# Mutations in a minibinder against a Thalassobaculum PAS domain-containing protein

The target was a PAS domain-containing protein from Thalassobaculum.

Target sequence: MTLGFGGSGEERWALAGPEWFDDLRRYWDDQRAGADLPDADELFLADLCEIMPSLLLAYLDPLRGSYRIEYAGAITRALLGGDLLGLYPEWAEPGTTLSWIGAGYAGAGRLIPPGIVQIRHGDLMATHLPYRNAMGKVGLILTALAQRPAPLADGRGATVLPFPGRRGRDKKG

Starting binder sequence: MSRERLIRFLKLFMAIFPPEDREFIKGMDVEKVEELAERLIRIADEGDPDEFEAFLEELKEEWERERRR

A model of the two together, with the target as the first chain:
């Protein structure tokens, strides 16, 4: 239910990532208002202005049948190592961090029923929020990306607790 | 950067307008659309609420101009 005694940012992160991921999920839930997916036309990024540097936006390219990155904030570019615009993470070289983003797109954009997919890769955590387009498909995926804070000076690594996430976390892959 | 990408990105800041009015961007000068979108991308990279607020006020002024035609 809640984090343990005096939960630190490390303990909170190990269980569910940064607290603002929960705020973002609530934002998404409010937007959908009971429908399966919120409407991409009602997404208002000014509501999220302070976290824009940590966001990715990808739109479904109907000709390729895959999600193409159309916005990548400065923190996301730093964490993923480059210029991301125009890339299709689902087509990235297997085993790369970008292909891990692509696995999130495959989950959020294609699974039935659709819903938020939250996945971890080493020190990175991503939450993928799908939005419906006018055709009723997942036409846009809003992704927030966060890195675990630097390891403590006492040598503790960024160890993830064994708890399964509420969703999005798949221990078997 | 394609003009379509810039317009799509600007539209993500249009929810403050009635839906029927969100297409006013199509009537704007191409150079103004590009200026606004590129400025918005820079502001988004910084995450600065004061610059976002100033940008939204400018966008509201453009919307009011189009509505008064």
């Amino acid at each position: 239910m809640t984090l343990g005694f005096g939960g630190s940012g490390e303990e909170r992160w190990a269980l569910a990532g940064p607290e603002w991921f929960d705020d973002l999920r609530r934002y998404w839930d409010d937007q959908r208002a009971g429908a399966d997916l919120p409407d991409a036309d009602e997404l208002f990024l000014a509501d999220l202005c302070e976290i824009m540097p940590s966001l990715l936006l990808a739109y479904l390219d109907p000709l390729r049948g895959s999600y193409r990155i159309e916005y990548a904030g400065a923190i996301t570019r730093a964490l993923l190592g480059g210029d991301l615009l125009g890339l299709y993470p689902e087509w990235a070289e297997p085993g790369t961090t970008l292909s891990w983003i692509g696995a999130g797109y495959a989950g959020a954009g294609r699974l039935i029923p659709p819903g938020i997919v939250q996945i971890r890769h080493g020190d990175l955590m991503a939450t993928h929020l799908p939005y419906r387009n006018a055709m009723g498909k997942v036409g846009l995926i809003l992704t927030a990306l966060a890195q675990r804070p630097a390891p403590l000076a006492d040598g503790r690594g960024a160890t993830v607790l064994p708890f399964p996430g509420r969703r999005g976390r798949d221990k078997k892959g | 950067m394609s003009r379509e990408r810039l317009i799509r990105f600007l539209k993500l800041f249009m929810a403050i307008f009635p839906p029927e009015d969100r297409e006013f961007i199509k009537g704007m000068d191409v150079e103004k659309v590009e200026e606004l979108a590129e400025r918005l991308i820079r502001i988004a990279d910084e995450g600065d609420p004061d610059e976002f607020e100033a940008f939204l006020e400018e966008l509201k002024e453009e919307w009011e101009r189009e509505r008064r035609r």

All structures and binding outcomes described here were computed, and none was measured.

## R to E at position 8

In the binder's first helix, R8 lay against target Y59 and formed a salt bridge with target E70. With glutamate there, the predicted complex appeared about as stable as that of the parent, the best design so far, which was retained. E8 only grazed Y59, so the bridge seemed dispensable in this background.

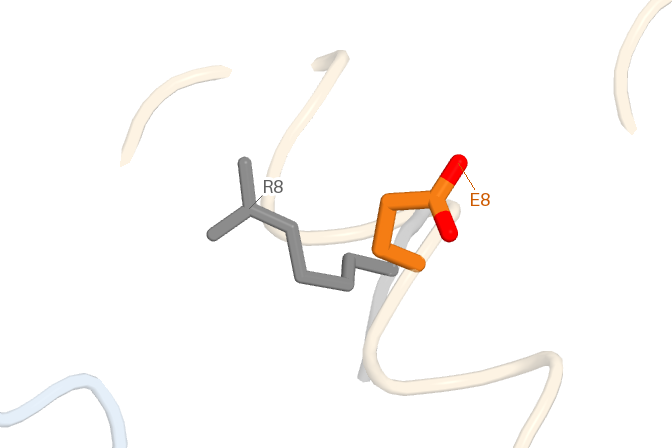
R to E at position 8, in the close-up colours of gray for old side chains, orange for new and blue for target residues, though none of the last is near enough to appear. Each close-up shows one of several predicted models, with close polar atoms joined by dashes; the text counts only contacts that most of the models share.

## G to Y at position 47

The binder's loop residue G47 brushed target C49, E50 and P53. Tyrosine lowered predicted affinity, and no reliable pose emerged. The loop may have needed glycine's flexibility or small size.

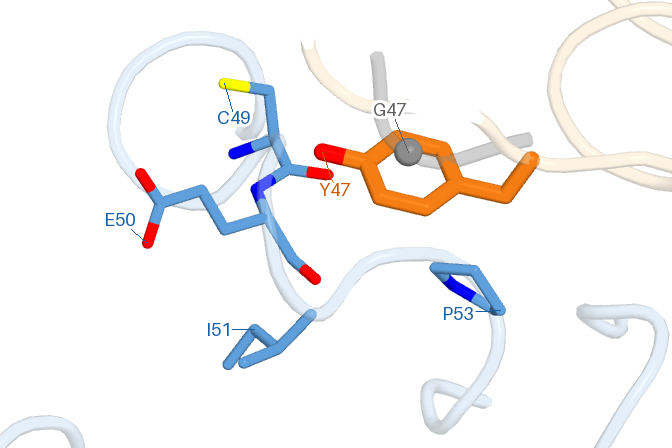
G to Y at position 47, with target C49, E50, I51 and P53.

## L to F at position 12, F to W at 13, P to M at 49

Binder L12 rested on target L43 and L45, sharing a backbone hydrogen bond with the latter. Binder F13 contacted target L45 and A46, while P49 met target E50. The combination was predicted to be detrimental to binding, and its placement was uncertain. Enlarging two neighbours may have crowded the interface, but no mutation was isolated.

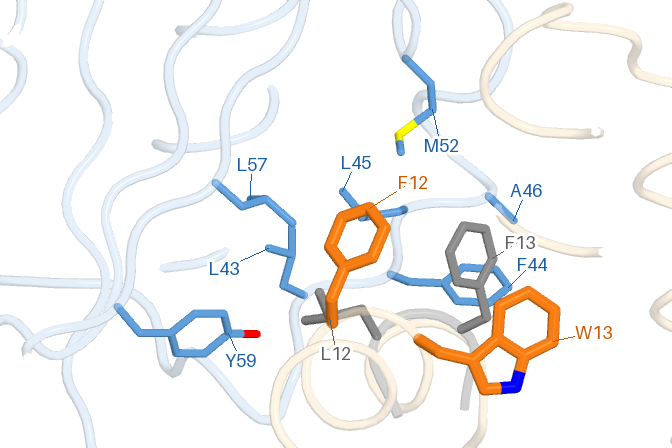
L to F at position 12 and F to W at 13, overlaid on the parent's pose near target L43, F44, L45 and A46.

## R to K at position 8

This mutation kept the positive charge with which binder R8, lying on target Y59, had paired with target E70. It left predicted binding essentially as it was, and was not adopted. K8 still lay on Y59 but made no salt bridge, again suggesting that the starting binder could spare it.

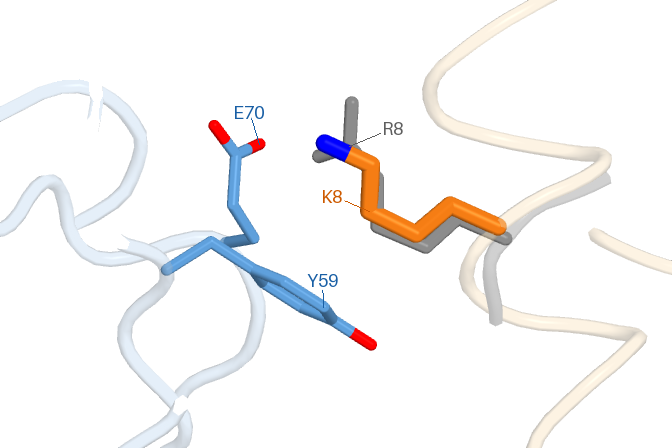
R to K at position 8, with target Y59 and E70.

## F to M at position 13, G to D at 47, L to E at 56

Binder F13 sat against target L45 and A46, G47 skimmed target C49, E50 and P53, and L56 just reached target A46. The modelled complex appeared less stable than the parent's and had no dependable pose. Lost aromatic packing or added negative charge near target E50 could have been responsible.

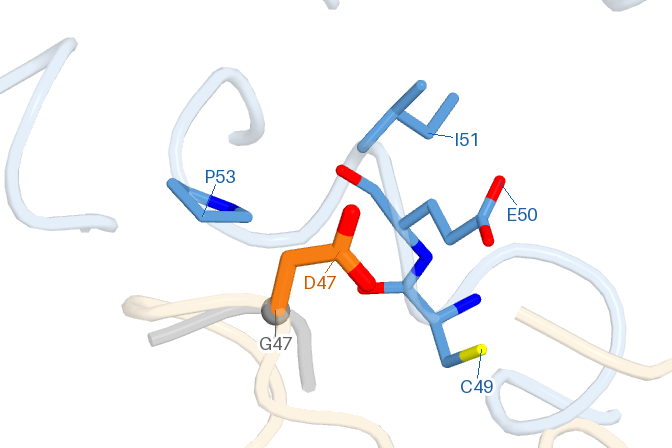
G to D at position 47, overlaid on the parent's pose beside target C49, E50, I51 and P53.

## R to Q at position 5, D to Y at 45, F to Y at 52

Binder R5 made a salt bridge and a backbone hydrogen bond to target E70 and touched target L85. Binder D45 bonded to the backbone of target A74 and paired with target R77, while F52 covered target C49. Together the mutations lowered predicted affinity, leaving the binding mode unresolved. Removing two charged anchors at once was a plausible cause.

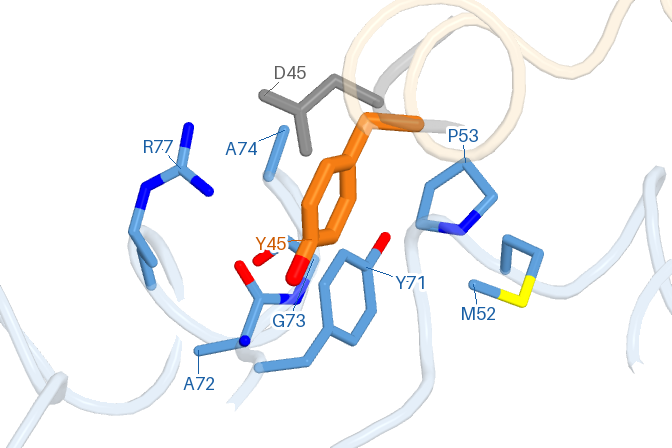
D to Y at position 45, overlaid on the parent's pose near target Y71, A74 and R77.

## L to H at position 12

Binder L12 offered a purely nonpolar side chain to target L43 and L45. Histidine was predicted to be highly beneficial to binding, and this design became the parent.

H12 preserved those contacts and the backbone bond to L45, while adding hydrogen bonds to target Y59 and the backbone of L43. Elsewhere, binder F9 reached target L45 and binder E53 paired with target R169. The imidazole ring probably suited a pocket whose hydrophobic walls included polar groups that leucine could not satisfy.

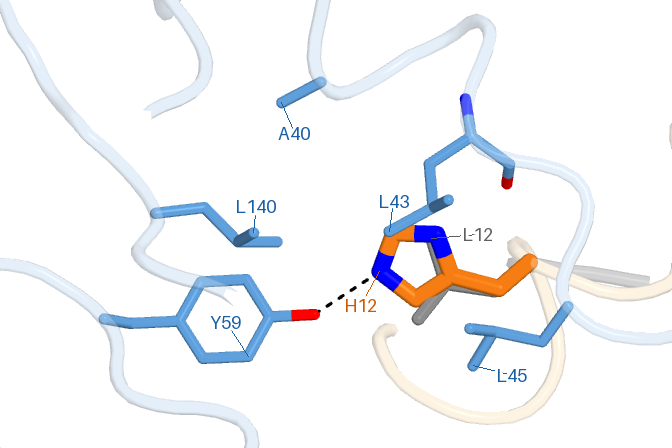
L to H at position 12, with the old binder overlaid on the new pose among target A40, L43, L45, Y59 and L140.

## I to G at position 16, P to R at 49, F to L at 52

The binder's loop residue I16 leaned on target F44. In its fourth helix, P49 touched target C49 and E50, and F52 touched C49. The mutations boosted predicted binding, and all three were carried forward.

R49 formed a salt bridge with target E50 and a hydrogen bond to the backbone of target A46, and L52 fitted against both A46 and C49. These additions may have outweighed G16's near loss of contact with F44 and the loss of binder E53's bridge, although individual contributions remained unknown.

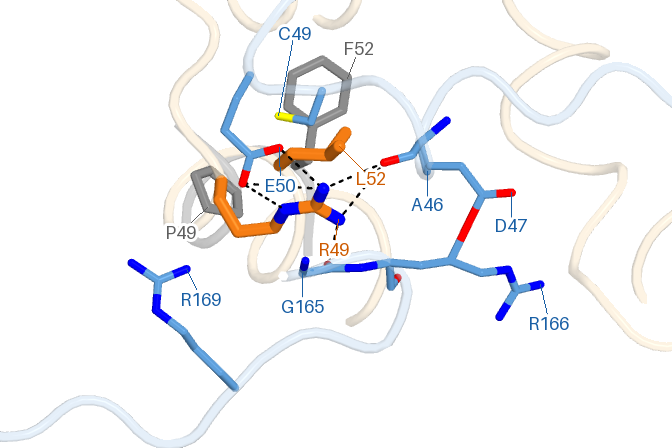
P to R at position 49 and F to L at 52, near target A46, D47, C49 and E50.

## H to F at position 12, D to S at 48, D to E at 50

Binder H12 hydrogen-bonded to target Y59 and the L43 backbone. Binder D48 hardly reached target C49, and D50 had no lasting contact. The predicted complex appeared less stable than the parent's. F12 spread onto target L57, Y59 and L140 but lost both side-chain hydrogen bonds. Extra hydrophobic contact apparently did not compensate, though the accompanying mutations could have contributed.

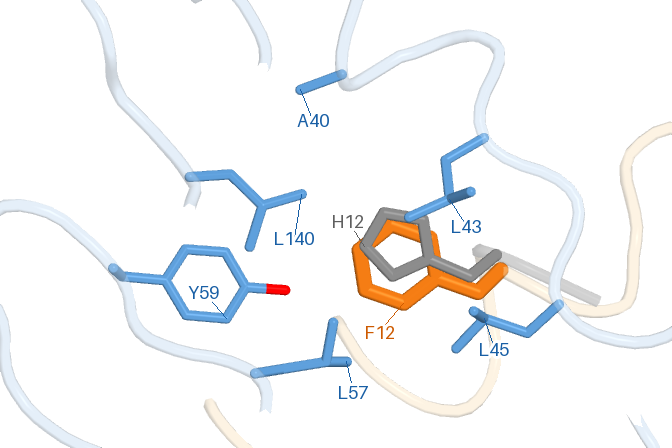
H to F at position 12, with target A40, L43, L45, L57, Y59 and L140.

## H to K at position 12

Here lysine alone replaced the binder histidine that bonded to target L43 and Y59. Predicted affinity was about unchanged, and the parent stayed. K12 kept its packing and backbone bond with target L45 and donated a hydrogen bond to the backbone of target A40. The pocket thus seemed to favor a hydrogen-bond donor without requiring a ring.

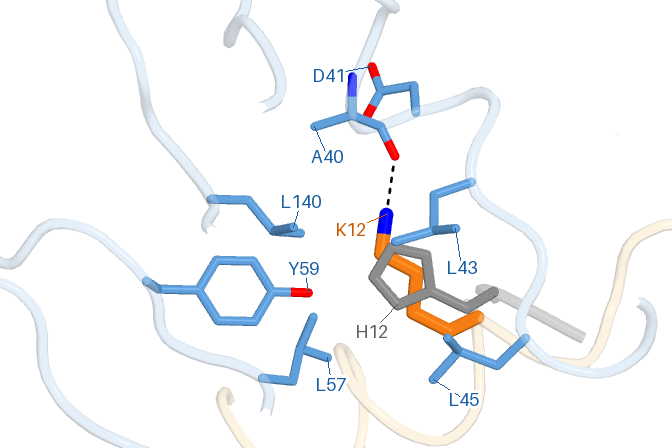
H to K at position 12, near target A40, D41, L43, L45 and Y59.

## R to E at position 8, E to Y at 46, R to T at 49

Binder R8 engaged target Y59 and E70, E46 grazed target P53, and R49 held target A46, C49 and E50. This set was predicted to be detrimental to binding. E8 lost its bridge, Y46 gained nothing, and T49 scarcely reached the target. Because glutamate at 8 had been tolerated earlier, the loss of R49's polar contacts was the likelier explanation.

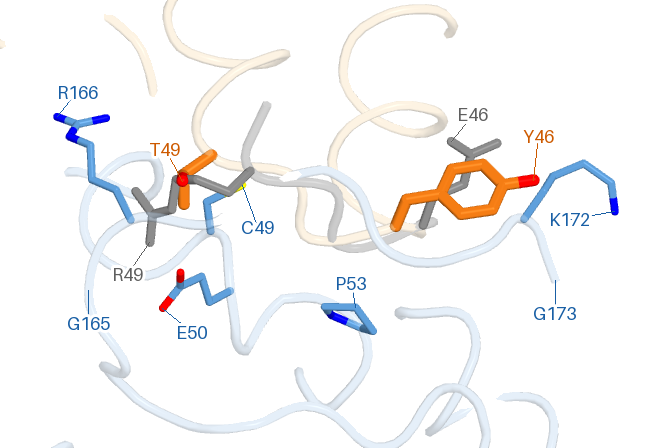
R to T at position 49 and E to Y at 46, near target C49, E50 and P53.

## D to E at position 50

D50, in the binder's fourth helix, made no persistent target contact. Glutamate left predicted binding much as it was and was not retained. E50 of the binder likewise stayed clear of the target, making this mutation an unlikely cause of the earlier decline when it accompanied F12 and S48.

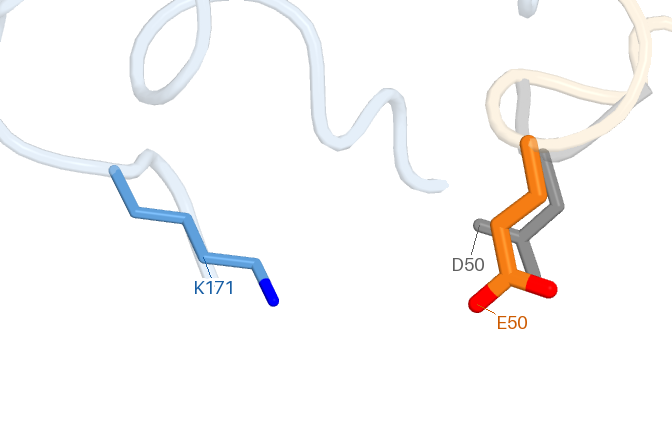
D to E at position 50, with target K171.

## R to E at position 5, A to W at 37, E to W at 66

Binder R5 lay against target E70 and bonded to its backbone, whereas A37 and E66 had no stable contacts. The modelled complex appeared more stable than the parent's, and this design took its place.

E5 paired with target R68, despite sitting near the like-charged E70. W37, on the third helix, reached target L85, and binder F13 gained contact with target M52. W66 remained away from the target. The new salt bridge and broader hydrophobic coverage were both plausible contributors, but were not separated.

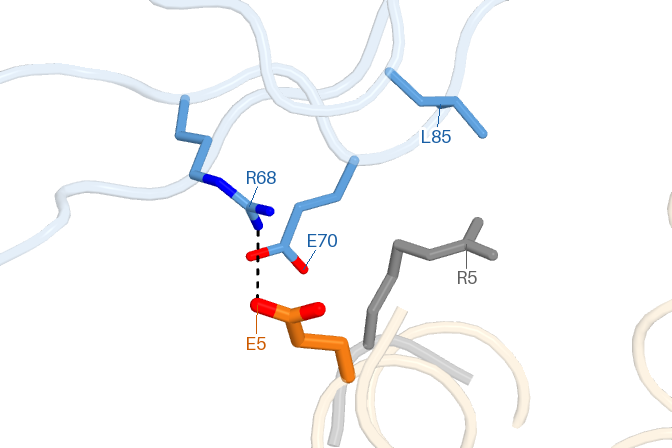
R to E at position 5, with target R68, E70 and L85.

## F to H at position 9, F to R at 13, K to M at 60

Binder F9 nestled among target L45, M52, L57 and Y71, and F13 covered target L45, A46 and M52. Binder K60 lay near the like-charged target K171. The mutations sharply lowered predicted affinity, and no credible pose was found. Placing polar and charged groups on this hydrophobic patch probably cost more than any relief of lysine repulsion could repay.

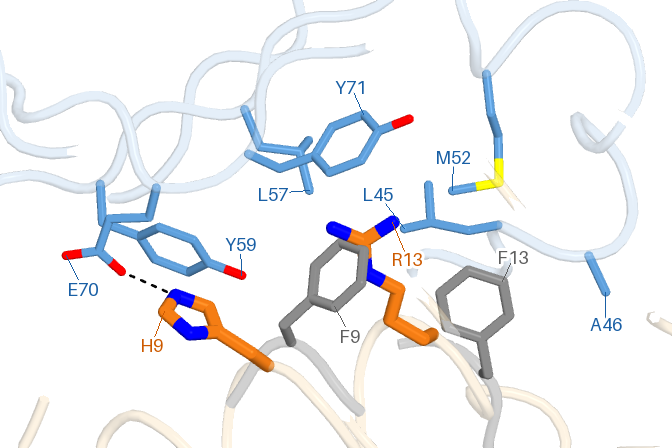
F to H at position 9 and F to R at 13, near target L45, A46, M52, L57 and Y71.

## F to V at position 13, M to P at 14, A to V at 44

Binder F13 spanned target L45, A46 and M52, M14 brushed target F44, and A44 sat against target M52 and Y71. The combination was predicted to be strongly detrimental to binding.

V13 reached only L45, P14 settled on F44, and V44 kept alanine's partners. Binder E5 also lost its bridge to target R68. An underfilled hydrophobic patch was one likely cause, and proline may also have distorted the end of the first helix.

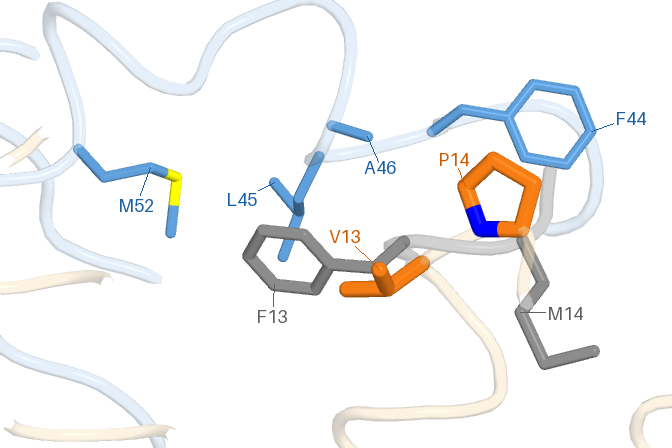
F to V at position 13 and M to P at 14, with target F44, L45, A46 and M52.

## R to M at position 8

Binder R8 still rested on target Y59 and paired with target E70. Methionine reduced predicted binding. M8 kept the Y59 contact but lost the bridge, a loss the starting binder had tolerated. With binder E5 now beside E70, the positive charge may have become more important.

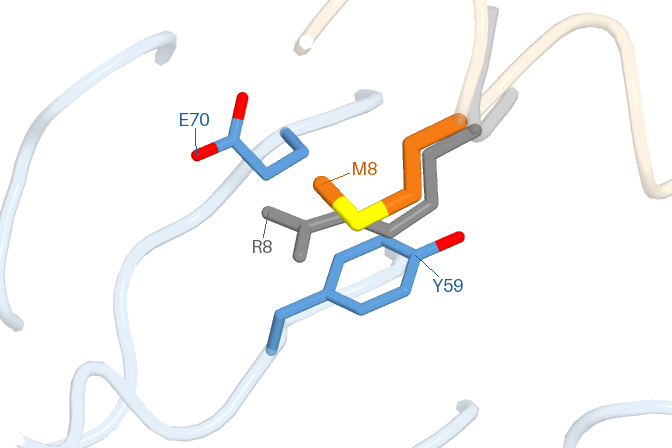
R to M at position 8, with target Y59 and E70.

## R to F at position 8, F to V at 9, G to A at 16

Binder R8 contacted target Y59 and E70, F9 filled the space among target L45, M52, L57 and Y71, and G16 had no regular partner. The predicted complex appeared far less stable than the parent's.

F8 stayed on Y59, hydrogen-bonding to it through its own backbone, but lacked the salt bridge. V9 abandoned the hydrophobic cluster and touched only E70, while A16 remained clear of the target. Emptying that cluster probably compounded the loss of charge.

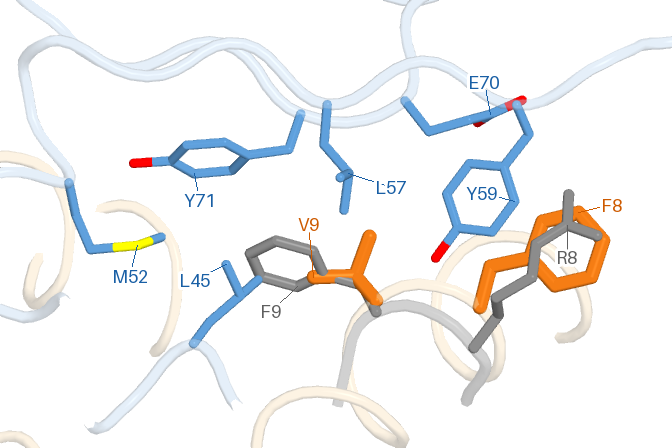
F to V at position 9 and R to F at 8, with target L45, M52, L57, Y59, E70 and Y71.

## F to K at position 17

The binder's loop residue F17 made no sustained target contact. Lysine kept predicted affinity roughly unchanged, so the parent was retained. K17 found no partner either, suggesting that this position lay outside the interface.

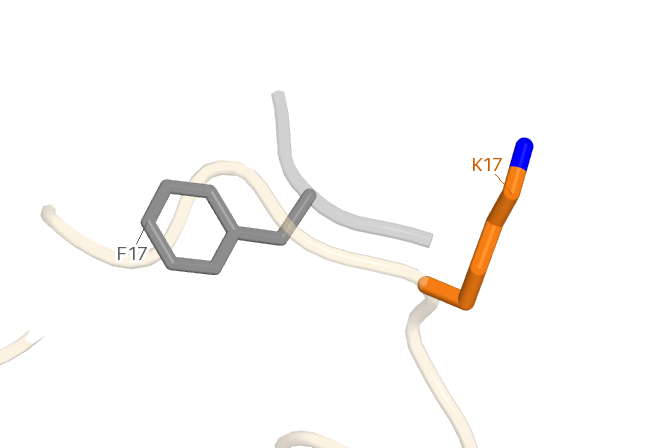
F to K at position 17, with the old binder overlaid on the new pose and no target residue near enough to draw.

## The best design and the target's preferences

The best design combined E5, H12, G16, W37, R49, L52 and W66. It had a confidently modelled interface and was predicted to bind far better than the starting binder.

Final binder sequence: MSREELIRFLKHFMAGFPPEDREFIKGMDVEKVEELWERLIRIADEGDRDELEAFLEELKEEWERWRRR

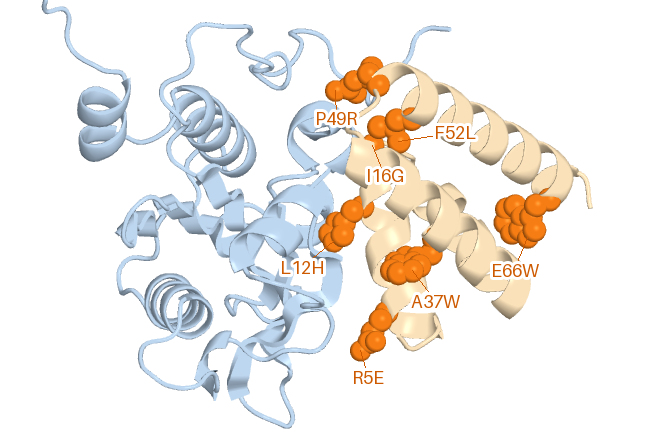
The final complex, with the target in pale blue, the binder in pale orange and mutated side chains as orange spheres.

The predictions favored a hydrophobic centre, with phenylalanines at binder positions 9 and 13 covering target L45, M52 and their neighbours. Beside it, they favored a hydrogen-bond donor at binder position 12, either histidine or lysine. Histidine there gave the only predicted gain traceable to a single mutation.

Around this centre, the preferred design matched charges, pairing binder E5 with target R68, R8 with target E70, D45 with target R77 and R49 with target E50. Binder W37, A44 and L52 extended the nonpolar contact to target L85, Y71 and C49, respectively. Apart from R8, these residues were never tested singly.

The predictions argued against smaller, polar or bulkier replacements for binder F9 and F13, although all were tried in combinations. They also disfavored purely hydrophobic residues at binder position 12, replacing G47, and removing the charge at 8 once E5 was present. Binder positions 17 and 50 tolerated the mutations tried but offered no predicted gain.